Q: What is the target, and where does the binder sit on it?

A: It is an aryl carrier domain from Corynebacterium. The binder, a nanobody, covers a largely hydrophobic helical surface and neighboring acidic loops.

Q: Here is the target sequence: MTYQQSIILHFLSDLFDDEVQPGDNFIDLGGNSITALALEEQLAQKGIQVSINEILSEPIGEWGKRDA

And here is the starting nanobody: QVQLVESGGGLVQPGGSLRLSCAASGISLSSSAYGWYRQAPGKQRELVARSNFRDRIRYADSVKGRFTISRDNDKSTVYLQMNSLKPEDTAVYYCNIRTIDPRRFRKVISWGQGTQVTVSS

Computed backbone of the complex, before any changes:
């Protein structure tokens, strides 16, 4: 697990009042397309590049793994 | 404006039961997390029971098996059923509702005024 993945998991666990795991999906935690846009922006401000498509469709542990 | 009003507190003997209600207005419970906390005099406010945003419930160890949290989305009300009450359950009980502000991407927490529960022989 990378340092960036650890930051993301910790942040989301606090936000959603949950113990968020790498296998979880943002939508299943209670996210939606509006909050996904806000998350993408906040991560970008921290230098973390995760696309909105990854946020909406990929397990959290897979975020940022690939530049297609 | 979000407003939370607790009710159902009172004086009860040990072993008794009470059902607390928390009526919420100005918010949709279906997209919210909810919880009950309590505070006895001279102590810090402590968790009793809460949901996350996926309806996963967590209870304090001291109340497991005796208390049940629930909600009725149609009535915009959160409940706490308290059974087998003990003197150590005496406290002011507060409900809270948590939402995520999508524009600021932050948790917003609303609290009620509290309702007194007193368990005394």
């Amino acid at each position: 697990m990378t340092y960036q993945q650890s930051i993301i998991l910790h942040f989301l666990s606090d936000l959603f009042d949950d113990e968020v795991q790498p296998g979880d999906n943002f939508i299943d935690l209670g996210g939606n397309s509006i909050t996904a846009l806000a998350l993408e922006e906040q991560l970008a401000q921290k230098g973390i590049q995760v696309s909105i498509n990854e946020i909406l469709s990929e397990p959290i542990g897979e975020w940022g793994k690939r530049d297609a | 404006q979000v407003q939370l009003v607790e009710s159902g507190g009172g004086l009860v003997q040990p072993g008794g039961s009470l059902r607390l209600s928390c009526a919420a207005s100005g918010i949709s419970l279906s997209s919210s997390a909810y919880g009950w906390y309590r505070q006895a005099p001279g102590k810090q406010r402590e968790l009793v029971a809460r949901s996350n945003f996926r309806d996963r419930i967590r209870y304090a160890d001291s109340v497991k098996g005796r208390f049940t949290i629930s909600r009725d989305n149609d009535k915009s009300t959160v409940y706490l059923q308290m059974n087998s009450l003990k003197p150590e359950d005496t406290a002011v009980y507060y409900c809270n509702i948590r939402t995520i502000d999508p524009r600021r991407f932050r948790k917003v927490i609303s609290w009620g005024q509290g309702t007194q529960v007193t368990v005394s022989s």

How are the variants compared?

A: Each is set against the template, the best design so far. All structures and effects on binding are computed, not measured. Numbering is sequential along each chain and follows no antibody scheme.

Q: The first substitution is R106E in CDR3, where Arg106 only grazes the target's Leu15. What happens?

A: Predicted binding is about the same, so the template stays. Glu106 also just brushes Leu15, suggesting that charge matters little here.

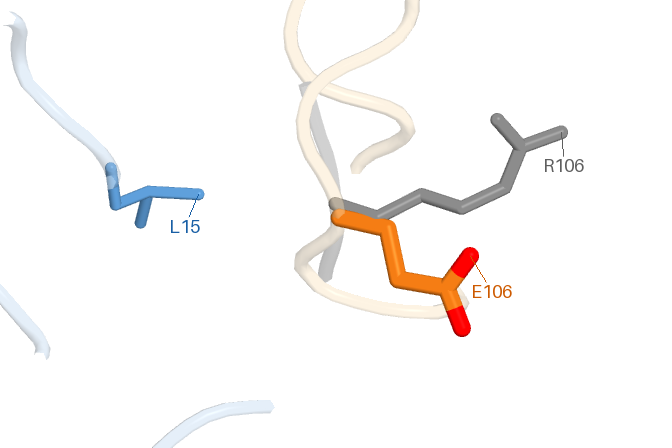
R106E is shown beside target Leu15, with the old side chain gray, the new one orange and the target blue. These views use one predicted model apiece and draw its polar contacts as dashes; the text follows the consensus of the predictions, so the two can differ.

Q: What about S28D in CDR1? Ser28 has no lasting contact with the target.

A: No real change is predicted, and it is not kept. Asp28 also stays clear of the target, though the binder's Lys107 stops packing against target Asp17.

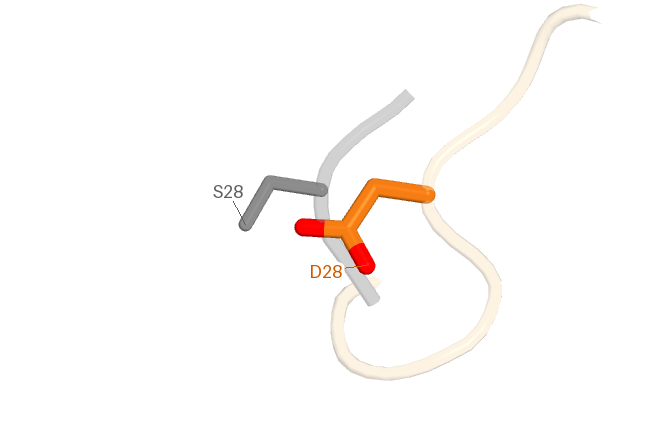
S28D is shown with no target residue near enough to draw.

Q: Phe105 in CDR3 nestles among the target's Phe11, Leu15, Phe26, Thr35, Ala38, Leu39 and Gln42. How does F105W fare?

A: It is predicted to diminish binding and is dropped. The variant cannot be placed reliably, so its contacts are unknown. Tryptophan may be too bulky for this pocket.

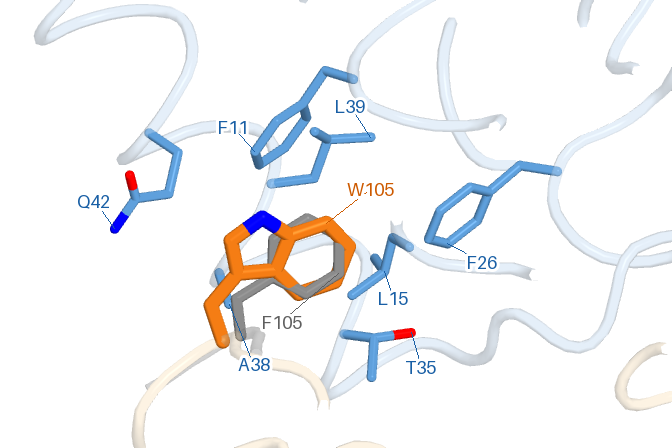
F105W is shown with target Phe11, Leu15, Phe26, Thr35, Ala38, Leu39 and Gln42.

Q: And F53H with R98P? Phe53 in CDR2 rests on target Phe16, and Arg98 in CDR3 forms a salt bridge with target Asp17.

A: The pair is predicted to diminish binding, so the template stands. No dependable pose emerges. Histidine is less hydrophobic than phenylalanine, and proline could distort the base of CDR3, but neither can be singled out.

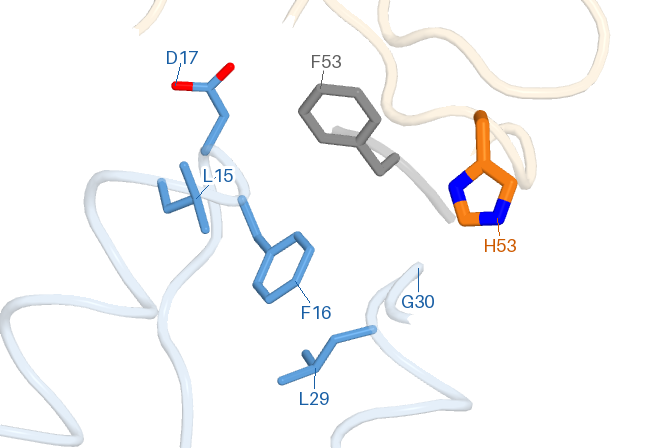
F53H is laid onto the earlier design's pose, near target Leu15, Phe16, Asp17, Leu29 and Gly30.

Q: In CDR2, Arg50 makes a salt bridge with target Asp17, while Arg54 lies against target Asp28 and Leu29. What do R50H and R54H do together?

A: They are predicted to diminish binding sharply and are discarded. The binder's placement becomes uncertain. Histidine is shorter than arginine and mostly neutral, so the pair probably suits this acidic surface poorly.

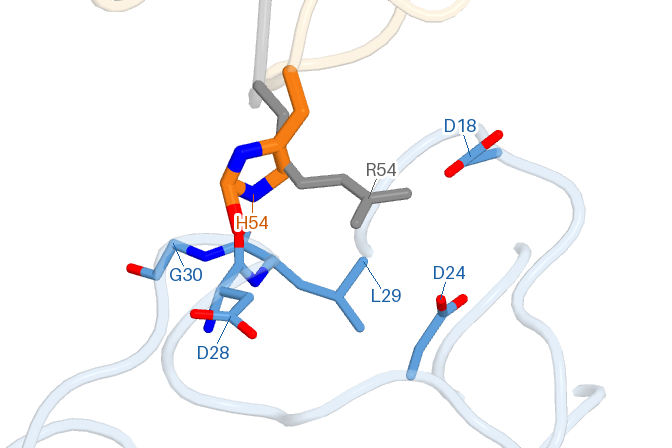
R54H is shown with target Asp18, Asp24, Asp28, Leu29 and Gly30.

Q: What about F105L with K107R? Phe105 occupies the helical pocket. Lys107 hydrogen-bonds to the backbone of target Asp14, and both packs and forms a salt bridge with target Asp17.

A: This variant is predicted to boost binding greatly and becomes the template. Leu105 keeps the pocket contacts except Phe26. Arg107 retains the backbone bond, moves its salt bridge to Asp14, and lies against target Leu15 and Asp17. The binder's Arg54 also trades packing on target Asp28 for a salt bridge with Asp24. Leucine may fit more comfortably, and arginine offers more hydrogen-bond donors, but this variant cannot separate their effects.

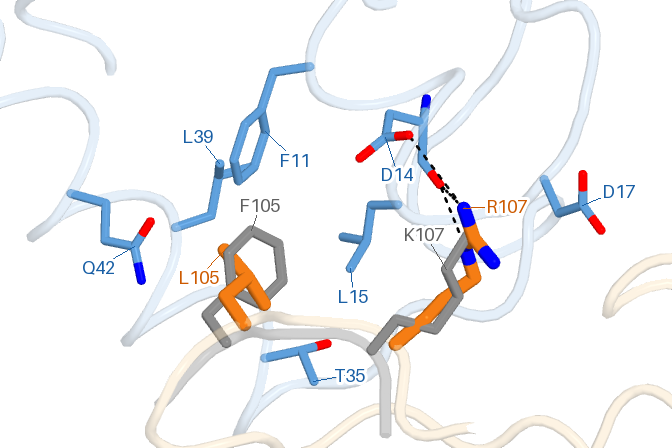
F105L and K107R are shown with target Phe11, Asp14, Leu15, Asp17, Thr35, Leu39 and Gln42.

Q: Next come F53Y and R104M. Phe53 touches target Phe16, and Arg104 hydrogen-bonds through its backbone to target Gln42. What is the result?

A: Together they are predicted to diminish binding, and neither is kept. Both contacts survive, but the binder's Arg54 loses salt bridges with target Asp18 and Asp24, instead meeting Asp28, Gly30 and the backbone of Ile27. That exchange may account for the loss.

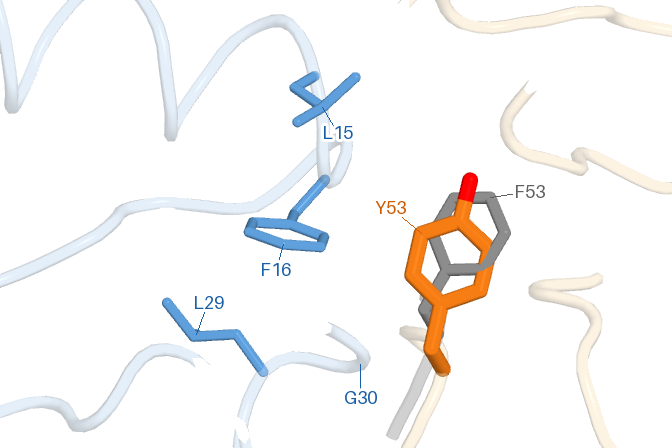
F53Y is shown with target Leu15, Phe16, Leu29 and Gly30.

Q: How about N52G with D55G in CDR2? Asn52 packs against and hydrogen-bonds to target Asp18, while Asp55 has no regular partner on the target.

A: The prediction is diminished binding, so the template holds. Gly52 merely skims target Asp17, although the binder's Arg56 gains a salt bridge with Asp18. The lost hydrogen bond could be responsible, as could a loop loosened by the glycines.

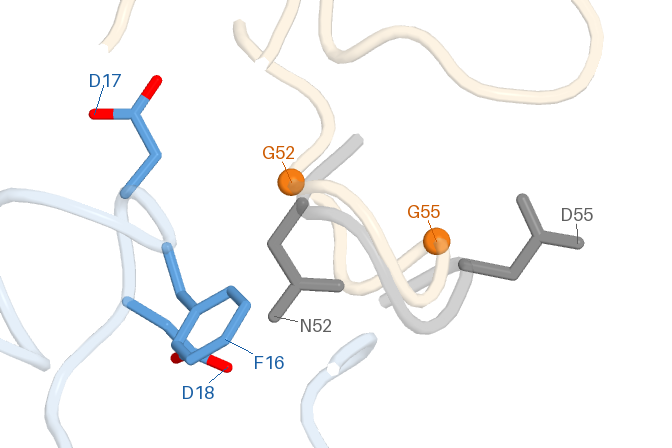
N52G and D55G are shown with target Phe16, Asp17 and Asp18.

Q: In CDR3, Pro102 sits against target Ile34, and Arg106 grazes target Leu15. What follows from P102L with R106G?

A: Binding is predicted to diminish steeply, and the pair is left behind. There is no trustworthy pose to inspect. Removing a proline while adding a glycine may relax the loop that presents Leu105.

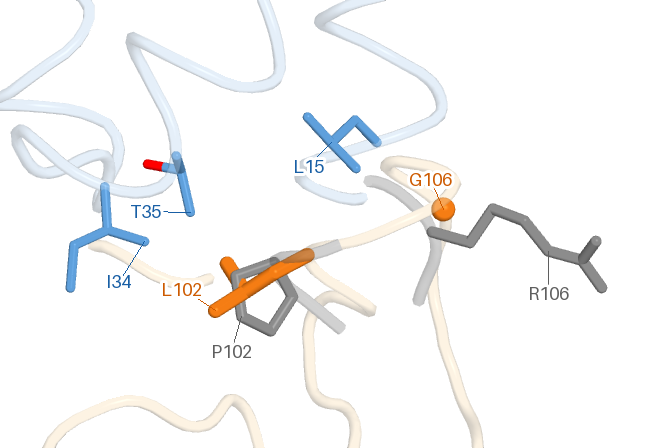
P102L and R106G are shown with target Leu15, Ile34 and Thr35.

Q: What does R98Q do alone? Arg98 has that salt bridge with target Asp17.

A: It is predicted to boost binding and joins F105L and K107R in the template. Gln98 has no persistent target contact. The binder's Asn52 gains a hydrogen bond to the Asp17 backbone but stops packing on target Asp18, which gains a salt bridge from binder Arg56. The binder's Arg107 loses its salt bridge to target Asp14 and its packing on Asp17. Perhaps CDR2 settles better on the acidic loop, but these mixed changes give no clear explanation.

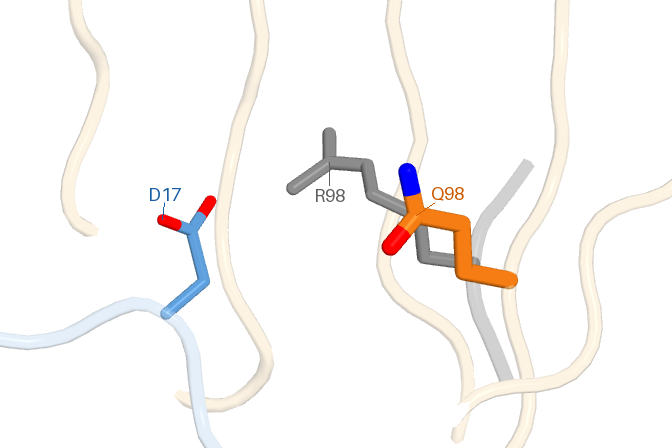
R98Q is shown with target Asp17.

Q: And S31T, where Ser31 in CDR1 has no stable contact with the target?

A: Predicted binding holds level, and the template is unchanged. Thr31 finds no partner either, which probably explains it.

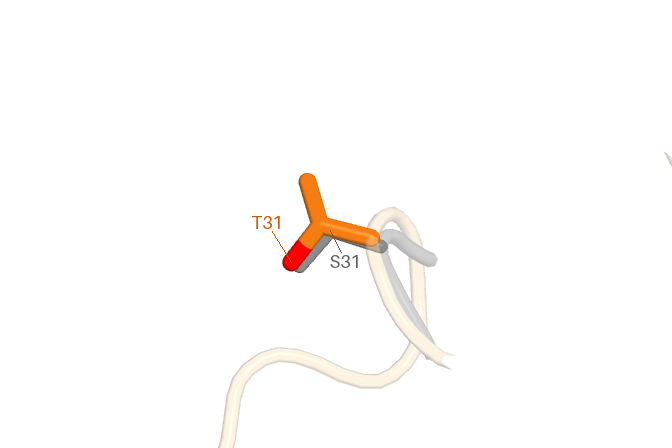
S31T is shown with no target residue in drawing range.

Q: Suppose I57L is paired with R106E. Ile57 in CDR2 makes no consistent target contact, and Arg106 brushes target Leu15.

A: The pair is predicted to leave binding much as it is, so neither carries forward. Leu57 remains unengaged and Glu106 still only grazes Leu15, as expected of peripheral positions.

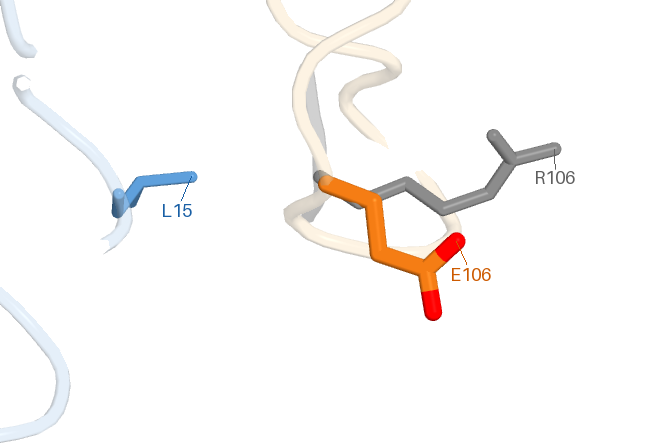
R106E is shown next to target Leu15.

Q: What about F53M with R54N? Phe53 rests on target Phe16. Arg54 forms salt bridges with target Asp18 and Asp24 and leans on Leu29.

A: These are predicted to diminish binding greatly and are dropped. Met53 moves to target Gly30, and Asn54 bonds to the backbone of target Asp28. The binder's Asn52 also turns to that backbone, giving up its bonds to Asp17 and Asp18. Binder Arg50 gains contacts with target Phe16 and Asp17, while binder Arg107 loses its bond to the target's Leu15 backbone. CDR2 seems to slip without the aromatic ring and positive charge, though their shares are unknown.

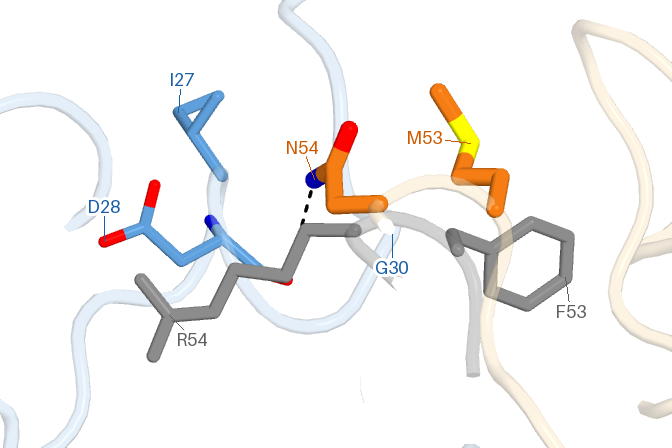
R54N and F53M are shown near target Ile27, Asp28 and Gly30, with the old binder laid onto the new pose.

Q: How does S31T fare alongside R103V? Ser31 lacks a steady target partner, and Arg103 in CDR3 just reaches target Gln42.

A: Little changes in predicted binding, so the template stays. Thr31 remains unengaged and Val103 only skims Gln42, suggesting that neither side chain contributes much.

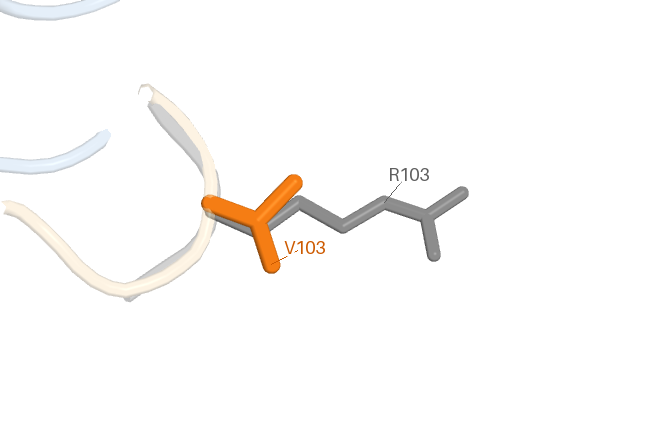
R103V is shown with no target residue close enough to include.

Q: What happens with L105F? Leu105 contacts the target's Phe11, Leu15, Thr35, Ala38, Leu39 and Gln42.

A: Restoring phenylalanine is predicted to diminish binding sharply, so leucine stays. Phe105 touches the same residues, but the binder's Arg104 loses its backbone hydrogen bond to Gln42. This isolates a preference for leucine in this template. A larger side chain may push the loop out of place, which would also fit the tryptophan result.

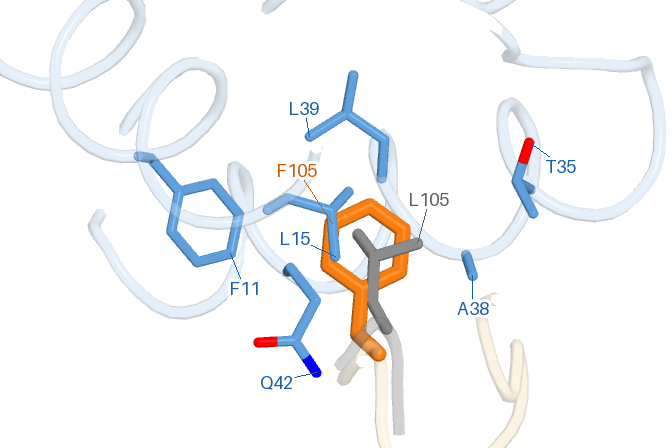
L105F is shown with target Phe11, Leu15, Thr35, Ala38, Leu39 and Gln42.

Q: And S28D on the current template, where Ser28 still has no lasting target contact?

A: Again predicted binding is essentially unchanged, and it is not adopted. Asp28 appears too remote to matter.

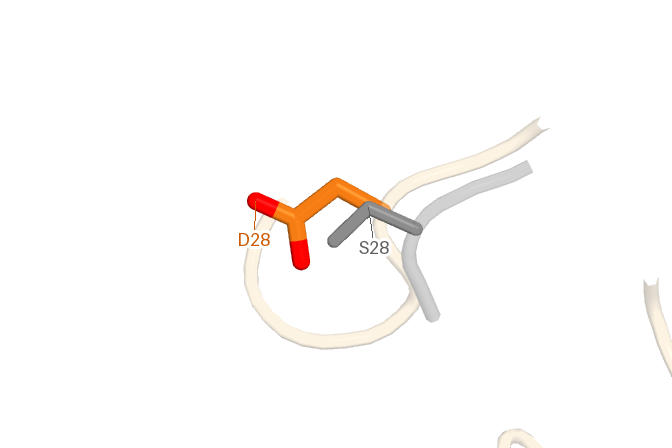
S28D is shown without target residues, none being close enough to draw.

Q: Which design is best overall?

A: The one carrying R98Q, F105L and K107R. It is predicted to bind far better than the start, with moderate confidence in the modelled interface.

Its sequence is: QVQLVESGGGLVQPGGSLRLSCAASGISLSSSAYGWYRQAPGKQRELVARSNFRDRIRYADSVKGRFTISRDNDKSTVYLQMNSLKPEDTAVYYCNIQTIDPRRLRRVISWGQGTQVTVSS

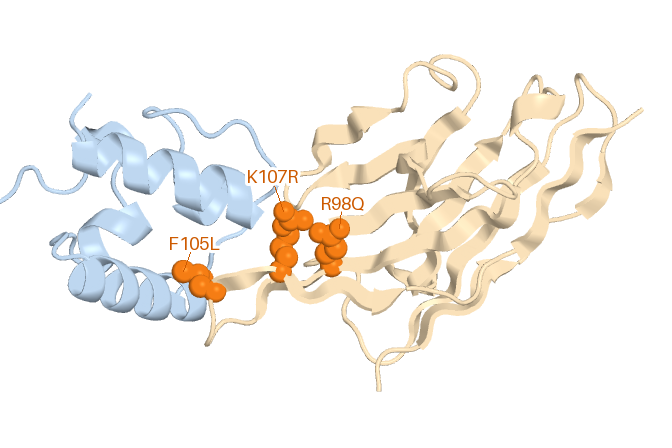
The final complex is shown with the target pale blue, the binder pale orange and side chains that differ from the start as orange spheres.

Q: So what does this target want from a binder?

A: The predictions favor a hydrophobic CDR3 of modest bulk against the helices: Leu105 in the pocket, Ile100 on target Leu15 and Phe16, and Pro102 on target Ile34. Around these, the binder's Arg104 backbone bonds to target Gln42, and its Arg107 to the backbone of target Asp14 and Leu15.

In CDR2, they favor Phe53 on target Phe16, with Arg50, Arg54, Arg56 and the hydrogen-bonding Asn52 facing the target's Asp17, Asp18 and Asp24. Support for these comes from modelled contacts and paired substitutions, so individual roles are less certain. Not every salt bridge helps, since neutral glutamine is preferred to arginine at binder position 98.

The predictions argue against aromatic bulk at binder position 105, stripping CDR2 of its arginines or Phe53, and substitutions likely to loosen either loop. Binder positions 28, 31, 57 and 103 tolerate the substitutions tried, as 106 tolerates glutamate, but none brings a predicted gain.